Engineer: An arginine on a loop between two strands marks one edge of this site, next to a patch of nonpolar side chains. The target is a GntR family transcriptional regulator from Chloroflexota, possibly just one domain of it, and the design is a helical minibinder.

Target: MRGRSMEAEFDPNQPIYLQIMQRLCSQILRGDYAPGDKLPSLVDAGLQFNVNHNTIARVYMELARQRIVEAKRGEGTFVTEDRSVLEALHHSMRDSLMENIFTEMDRLGYSTEEMNASFQEYIRRKSQTANLPKENHS

Starting binder: SDPLDMLYFVFSLLEEESGSYGYEDEFVEAVEAGKSREELLDVLERAYEDAKKKNPEMAESLKELFKIILDLFNYIMDNKQ

The two are predicted to dock like this:
Amino acid sequence: MRGRSMEAEFDPNQPIYLQIMQRLCSQILRGDYAPGDKLPSLVDAGLQFNVNHNTIARVYMELARQRIVEAKRGEGTFVTEDRSVLEALHHSMRDSLMENIFTEMDRLGYSTEEMNASFQEYIRRKSQTANLPKENHS
Amino acid sequence: SDPLDMLYFVFSLLEEESGSYGYEDEFVEAVEAGKSREELLDVLERAYEDAKKKNPEMAESLKELFKIILDLFNYIMDNKQ
Repeated sequence: MRGRSMEAEFDPNQPIYLQIMQRLCSQILRGDYAPGDKLPSLVDAGLQFNVNHNTIARVYMELARQRIVEAKRGEGTFVTEDRSVLEALHHSMRDSLMENIFTEMDRLGYSTEEMNASFQEYIRRKSQTANLPKENHS
Repeated sequence: SDPLDMLYFVFSLLEEESGSYGYEDEFVEAVEAGKSREELLDVLERAYEDAKKKNPEMAESLKELFKIILDLFNYIMDNKQ
């Protein structure tokens, strides 16, 4: 069991710090860390993500550069209370996903009208599946 | 994006990592007072030496954080207007 590698937890084709940053941003946007909440220390986050805390420092520096987090001297690192920053983050992450979908469907030869119809049909199927009772494994 | 804001952020990380506090406040006051480059650097170096003394088990992490602080400091001082 020794030798569980970072590759088992992260995509080796992307920088690890970017993947951690994306996970933290998702936690913030879904409310696991609310505006004004304290983030874990470098040591604690390093343990949580199973990475060197220097990697966490790089992540926190980039979040601070984007104004998503801020330091309170002597108290730690906190999620911004600026809702316009968090709203912009939400839109940026959504738009990135949509651009990826558009690019790949364009490469397959879909017109924008065909992309729209395909997405509507996919969503219809997902809505029908989501309405089925979930199997409970308690 | 402001190099000085980023310097303060990394300084806060250094102090949290080491458990050695008070130097960031001293540095901010020195900047606001218009202290010389040498005087500002003295605060940074004392902060780093005390951080290493306080938490020697984190010496490599503290060294990495301090290197970033120094790089930002030198950039700011070299581009002072």

Analyst: That arginine is the target's R73, and it faces binder helix 2. Binder helix 1 lies across the nonpolar patch, while helix 4 approaches the target's N54 and M61. All structures and outcomes here are computed, each effect coming from a comparison of predicted interfaces, and nothing is measured. Every mutant is judged against the template, the best design so far.

Engineer: Take L72A. The binder's L72, on helix 4, has no lasting contact with the target.

Analyst: This mutant is expected to be a much weaker binder, with no reliable placement on the target. Contacts don't explain that. The leucine may support the binder's own helical bundle, where alanine would leave a gap.

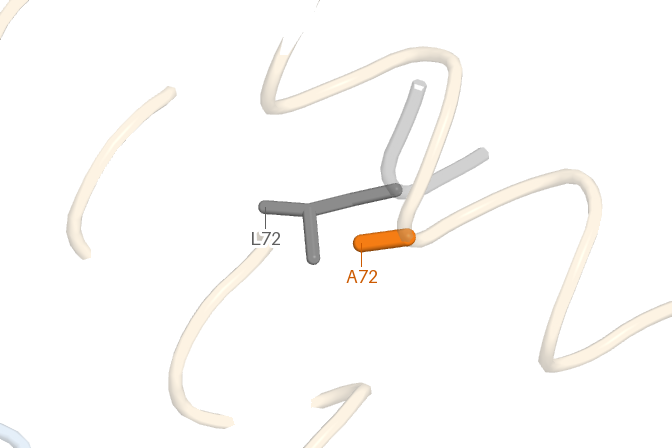
Binder mutation L72A, with no target residue near enough to draw; close-ups show old side chains in gray, new ones in orange and target residues in blue. These views use one predicted model apiece and draw its polar contacts as dashes; some don't hold up in repeat predictions, and the text doesn't count them.

Engineer: What about F9K+E17K, on helix 1? F9 nestles among the target's Y60, M61, A64, V69, E70, A71 and T77, and E17 hydrogen-bonds to its H53.

Analyst: Expect a far weaker binder, with no dependable docking. Lysine at position 9 would bring a charge into a largely nonpolar pocket, and at 17 it reverses the charge beside H53. Either could be responsible.

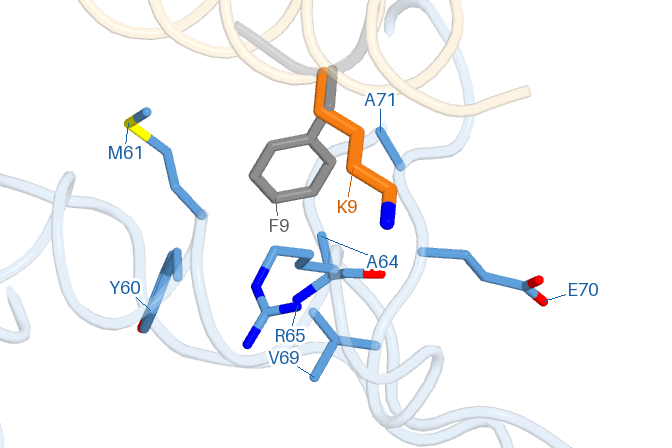
F9K, overlaid on the template's pose, near target Y60, M61, A64 and V69.

Engineer: And F9L alone, in that same pocket?

Analyst: It too is expected to be a much weaker binder, and its position is uncertain. Leucine is hydrophobic but smaller and branched, so the pocket probably needs the size and flat shape of the phenyl ring.

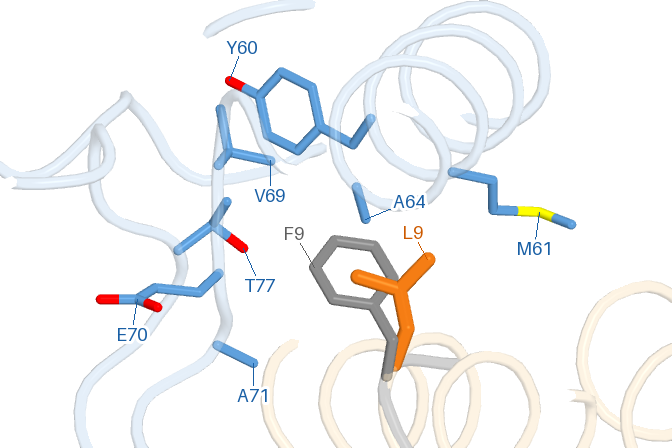
F9L, overlaid on the template's pose, among target Y60, M61, V69 and T77.

Engineer: How does S12A+E24Q fare? S12, on helix 1, grazes the target's A71 and R73, and E24, on helix 2, rests against R73.

Analyst: The pair is expected to give a weaker binder, without a trustworthy pose. It removes both a hydroxyl and a negative charge near the arginine. Those polar groups may suit the loop, but their effects can't be separated.

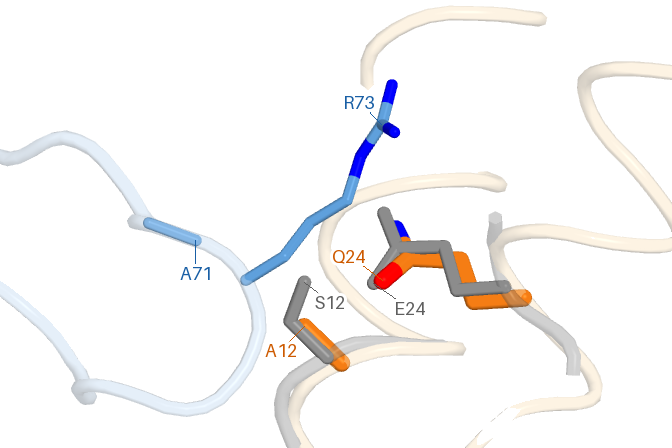
S12A+E24Q beside target A71 and R73.

Engineer: Consider F9Y+D25E. F9 occupies the pocket, and D25, on helix 2, forms a salt bridge with the target's R73.

Analyst: A much weaker binder is expected, and no clear binding mode emerges. Both mutations look conservative, yet tyrosine's hydroxyl may crowd the pocket, and the longer glutamate may misplace the charge. Neither is isolated here.

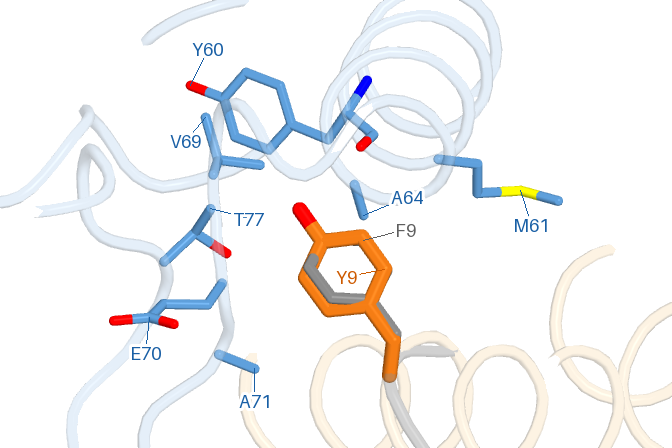
F9Y, overlaid on the template's pose, among target Y60, M61, V69 and A71.

Engineer: What does L13I do? L13, on helix 1, leans against the target's L42.

Analyst: The mutant is expected to bind far more weakly, and its docking is unresolved. Isoleucine has the same volume but branches closer to the backbone, which could spoil the fit against L42 and suits a helix less well.

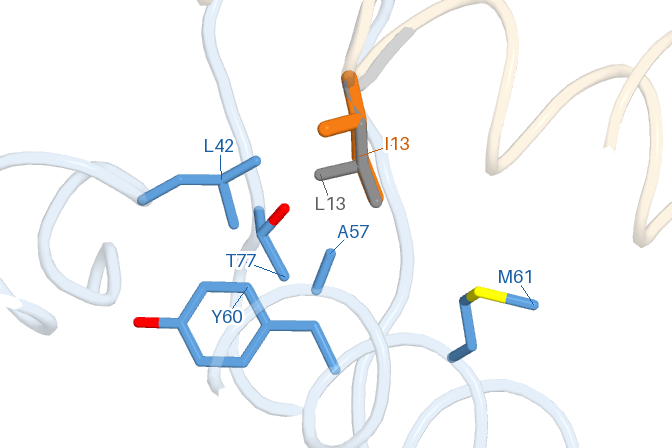
L13I, overlaid on the template's pose, near target L42, A57 and Y60.

Engineer: Now E17V+V28A. E17 has its hydrogen bond to the target's H53, and V28, on helix 2, just brushes R73.

Analyst: That makes for a much weaker predicted binder, with no secure placement. Valine's side chain cannot hydrogen-bond to the histidine, and alanine offers less surface near R73. Either loss, or both, may matter.

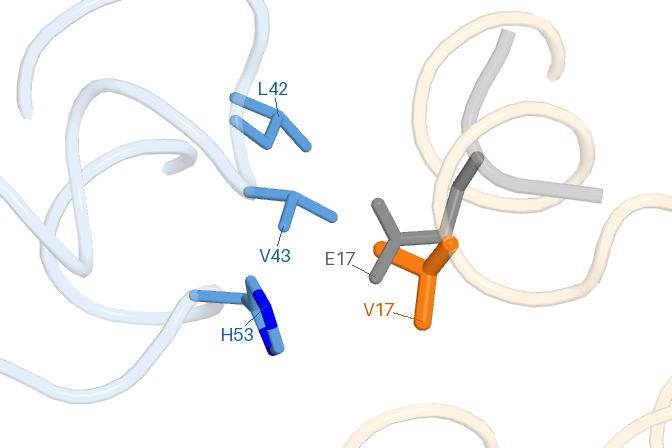
E17V near target L42, V43 and H53.

Engineer: And E17Y+S61Q? Alongside E17's bond to H53, the binder's S61, on helix 4, hydrogen-bonds to the target's N54.

Analyst: Again the expectation is a far weaker binder whose pose is in doubt. Both new side chains can form hydrogen bonds, but both are larger, so their polar groups may overshoot these neighbouring partners.

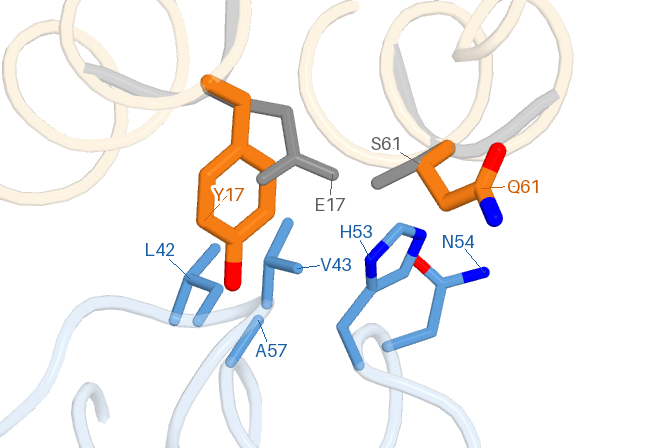
E17Y+S61Q, overlaid on the template's pose, near target H53, N54 and A57.

Engineer: How about L65Y? L65, on helix 4, only skims the target's L42 and A57.

Analyst: With tyrosine there, the design is expected to be a much weaker binder and finds no convincing position. A light contact need not mean spare room, and the bulky ring may force the surfaces apart.

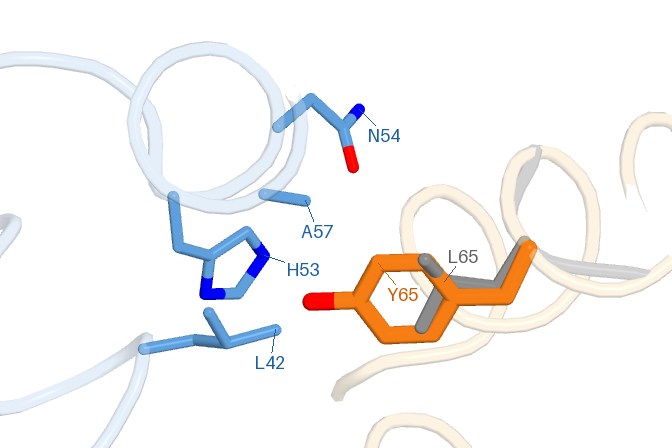
L65Y, overlaid on the template's pose, near target L42 and A57.

Engineer: Take S12Y+E24D. S12 sits at the fringe of the target's A71 and R73, and E24 lies against R73.

Analyst: This one is expected to be a far weaker binder, with its docking unsettled. Tyrosine may be too big for the space beside the loop, or aspartate too short for the arginine.

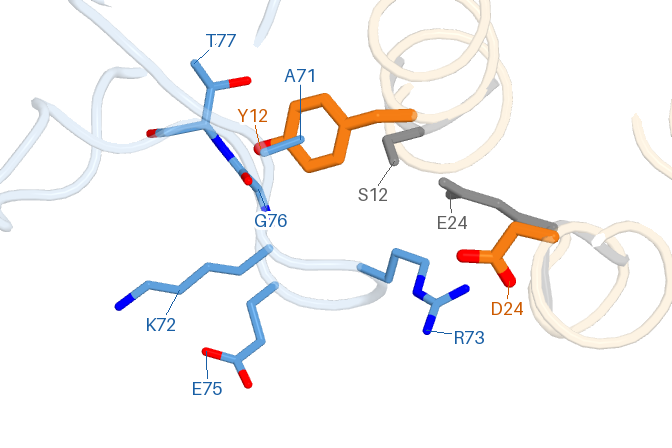
S12Y+E24D, overlaid on the template's pose, by target A71, K72 and R73.

Engineer: What of D5N+K53E? D5 is on binder helix 1 and K53 on helix 3, and neither keeps a contact with the target.

Analyst: Together they are expected to make a stronger binder, which becomes the template. The new residues form no persistent contacts either, so the interface offers no direct explanation. Redistributed charge might help, but neither mutation can be credited alone.

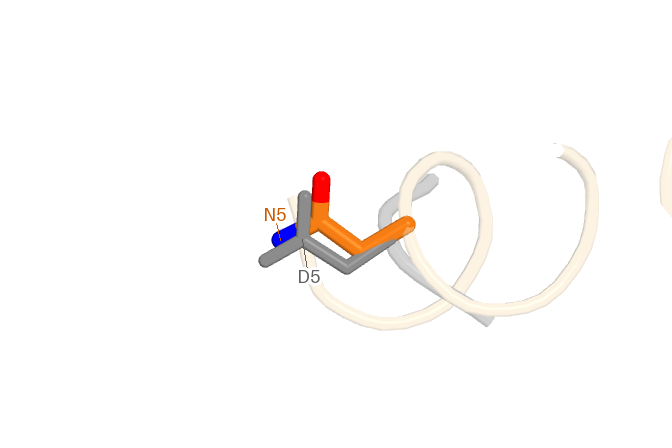
D5N, with no target residue within drawing range.

Engineer: On that template, D2N? D2 lies in the binder's N-terminal loop, without a regular target partner.

Analyst: It is expected to be a weaker binder. Asparagine has no partner either, so the cause is unclear. An aspartate just before a helix can stabilize its first turn, and the neutral amide may do that less well.

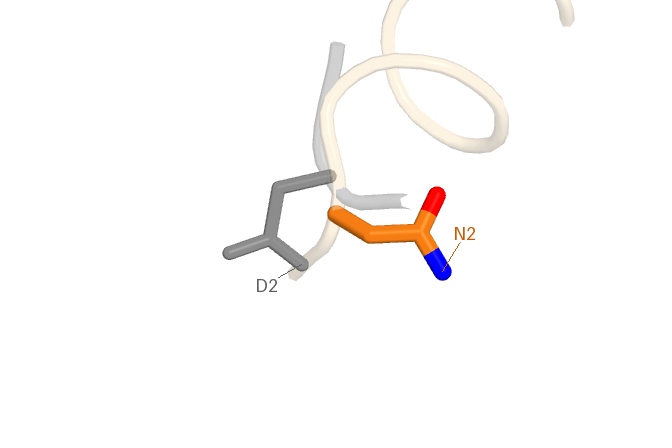
D2N, with no target residue close enough to show.

Engineer: And S12N? The serine makes only glancing contact with the target's A71 and R73.

Analyst: Here a stronger binder is expected, and S12N joins the template. N12 settles against the target's A71 and G76 and hydrogen-bonds to the backbone of K72. Asparagine seems long enough to reach that backbone and compact enough to fit beside the loop.

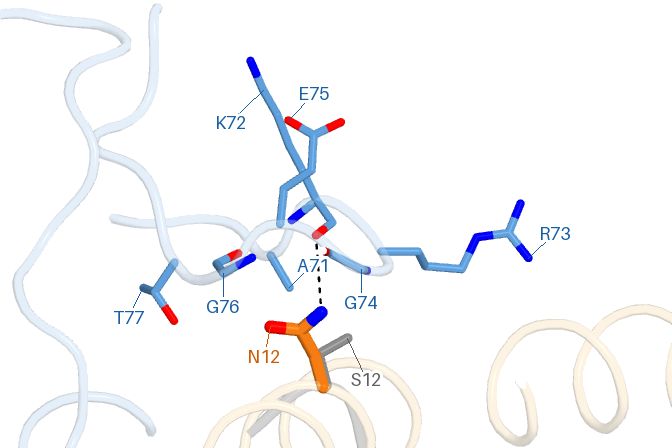
S12N beside target A71, K72, R73 and G76.

Engineer: What happens with E24D by itself? E24 rests on the target's R73.

Analyst: The mutant is expected to be a much weaker binder. D24 still touches R73, but the hydrogen bond from the binder's N12 moves from the backbone of target K72 to that of G76. The charge is unchanged, so the shorter side chain probably alters how the loop is held. It may also have hurt S12Y+E24D.

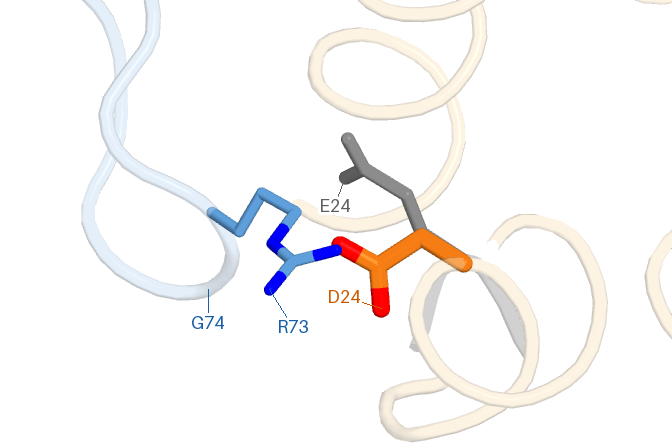
E24D next to target R73 and G74.

Engineer: How does P3A compare? P3 begins helix 1 and has no stable contact with the target.

Analyst: Predicted binding is about the same, so the template stays. A3 makes no lasting contact, though the binder's L65 now rests against target L42. Either residue appears acceptable at the start of this helix.

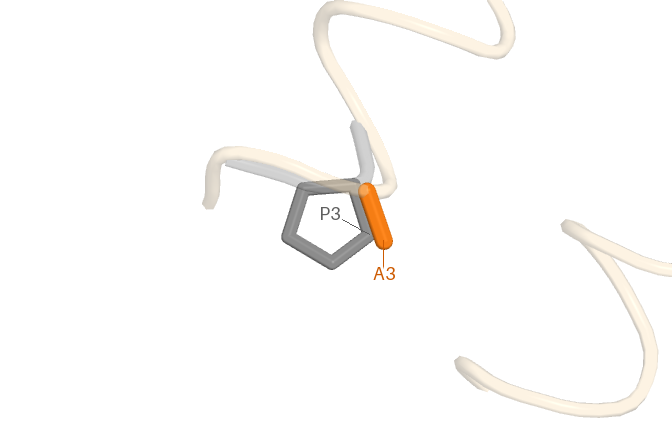
P3A, with no target residue nearby to draw.

Engineer: And L62Y? L62, on helix 4, has no consistent target partner.

Analyst: It is expected to be a comparable binder and isn't carried forward. Y62 has no partner either, but other contacts rearrange. The binder's E17 trades its hydrogen bond to target H53 for bonds to the backbone of L42 and V43. Binder S61 bonds to H53 instead, and L13 loses a contact it has in the template with target A57. Those gains and losses may cancel.

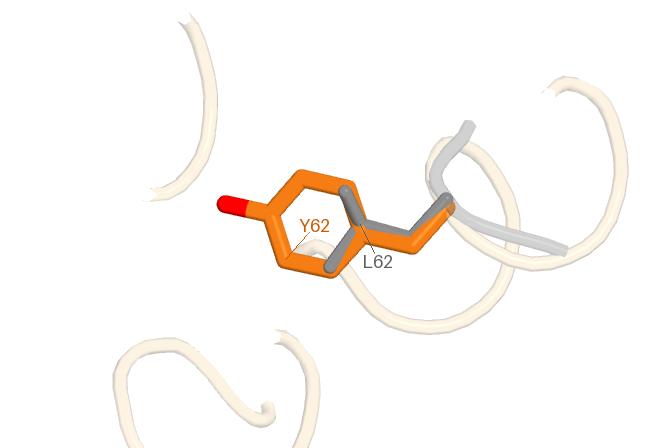
L62Y, with no target residue in range.

Engineer: What about D2N now that the template includes N12? D2 still holds no target contact.

Analyst: In this setting it is expected to be a much weaker binder, and the pose becomes unreliable. The direction matches the earlier result. Contacts still don't account for it, and support for the start of helix 1 remains only a guess.

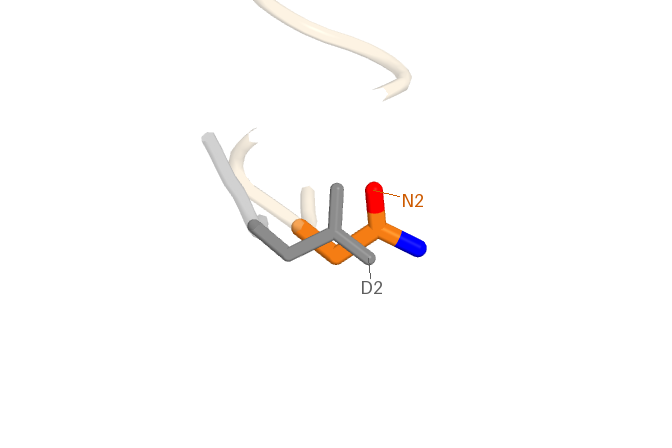
D2N in the template containing N12, with no target residue drawn.

Engineer: Consider F11R. F11 is on helix 1 but doesn't steadily engage the target.

Analyst: A far weaker binder is expected. R11 ends up against the target's R73, bringing positive charges together, and the binder shifts. Its N5 and Y8 gain contacts with target A71, and its M6 with A64, but F9 loses A64, V69 and E70. Repulsion, or losing the phenylalanine's support within the binder, may pull F9 partly out of its pocket.

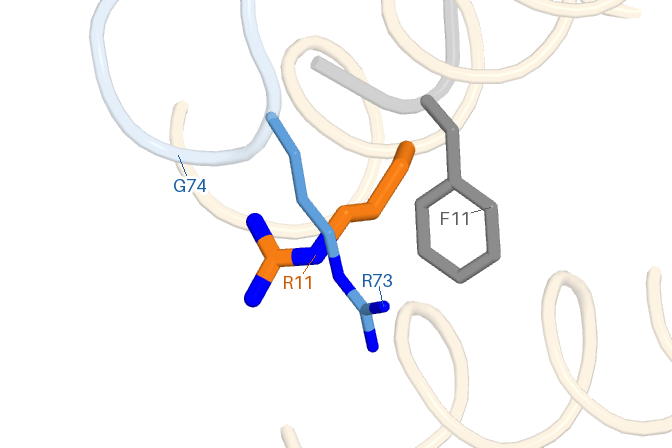
F11R near target R73 and G74.

Engineer: And F11R+D71E? Like F11, the binder's D71 on helix 4 has no enduring target contact.

Analyst: This is also expected to be much weaker than the template. E71 forms a salt bridge with target R58, and in the shifted pose binder D2 forms one with target R67. Yet R11 still crowds R73, and F9 loses the same pocket contacts. The added salt bridges apparently cannot offset that.

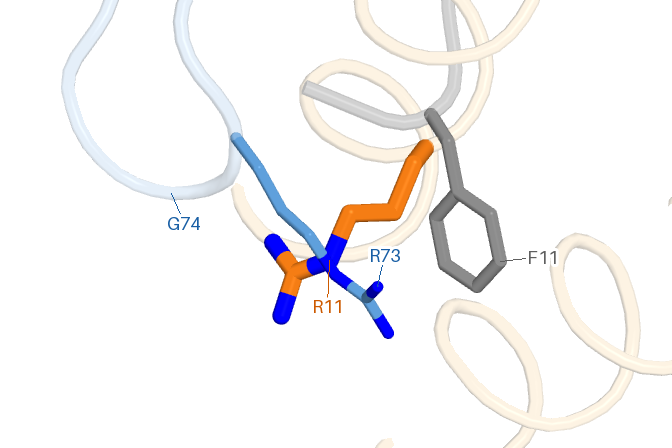
F11R from F11R+D71E, near target R73 and G74.

Engineer: Which design comes out best overall?

Analyst: The one carrying D5N+S12N+K53E. It is expected to be a much stronger binder than the start, and its interface is predicted with confidence.

Final binder: SDPLNMLYFVFNLLEEESGSYGYEDEFVEAVEAGKSREELLDVLERAYEDAKEKNPEMAESLKELFKIILDLFNYIMDNKQ

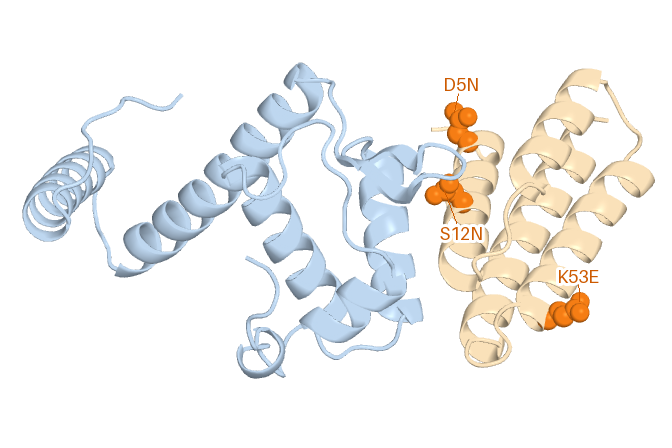
The final complex, with the target in pale blue, the binder in pale orange and the side chains that differ from the start as orange spheres.

Engineer: So what does this target want from a binder?

Analyst: The predictions favor a hydrophobic centre with closely fitted polar edges. Binder F9 fills the pocket around target Y60, M61 and V69, where leucine is a poor substitute. Binder M6, V10 and I68 cover M61, and L13 meets L42 and A57, with leucine preferred over isoleucine.

At the target's loop, they favor asparagine at binder position 12 to reach the K72 backbone, and acidic residues around R73: a full-length glutamate at 24 and the salt-bridging D25. Elsewhere, binder E16 pairs with target K38, and E17 bonds to H53. The cases for E16, E17 and D25 rest on modelled contacts, since none is changed alone.

They count against arginine at binder position 11, tyrosine at 65, and new salt bridges gained while F9 slips from its pocket. Away from the interface, they favor keeping the binder's D2, L72 and the N5 and E53 pair, for reasons the contacts don't reveal.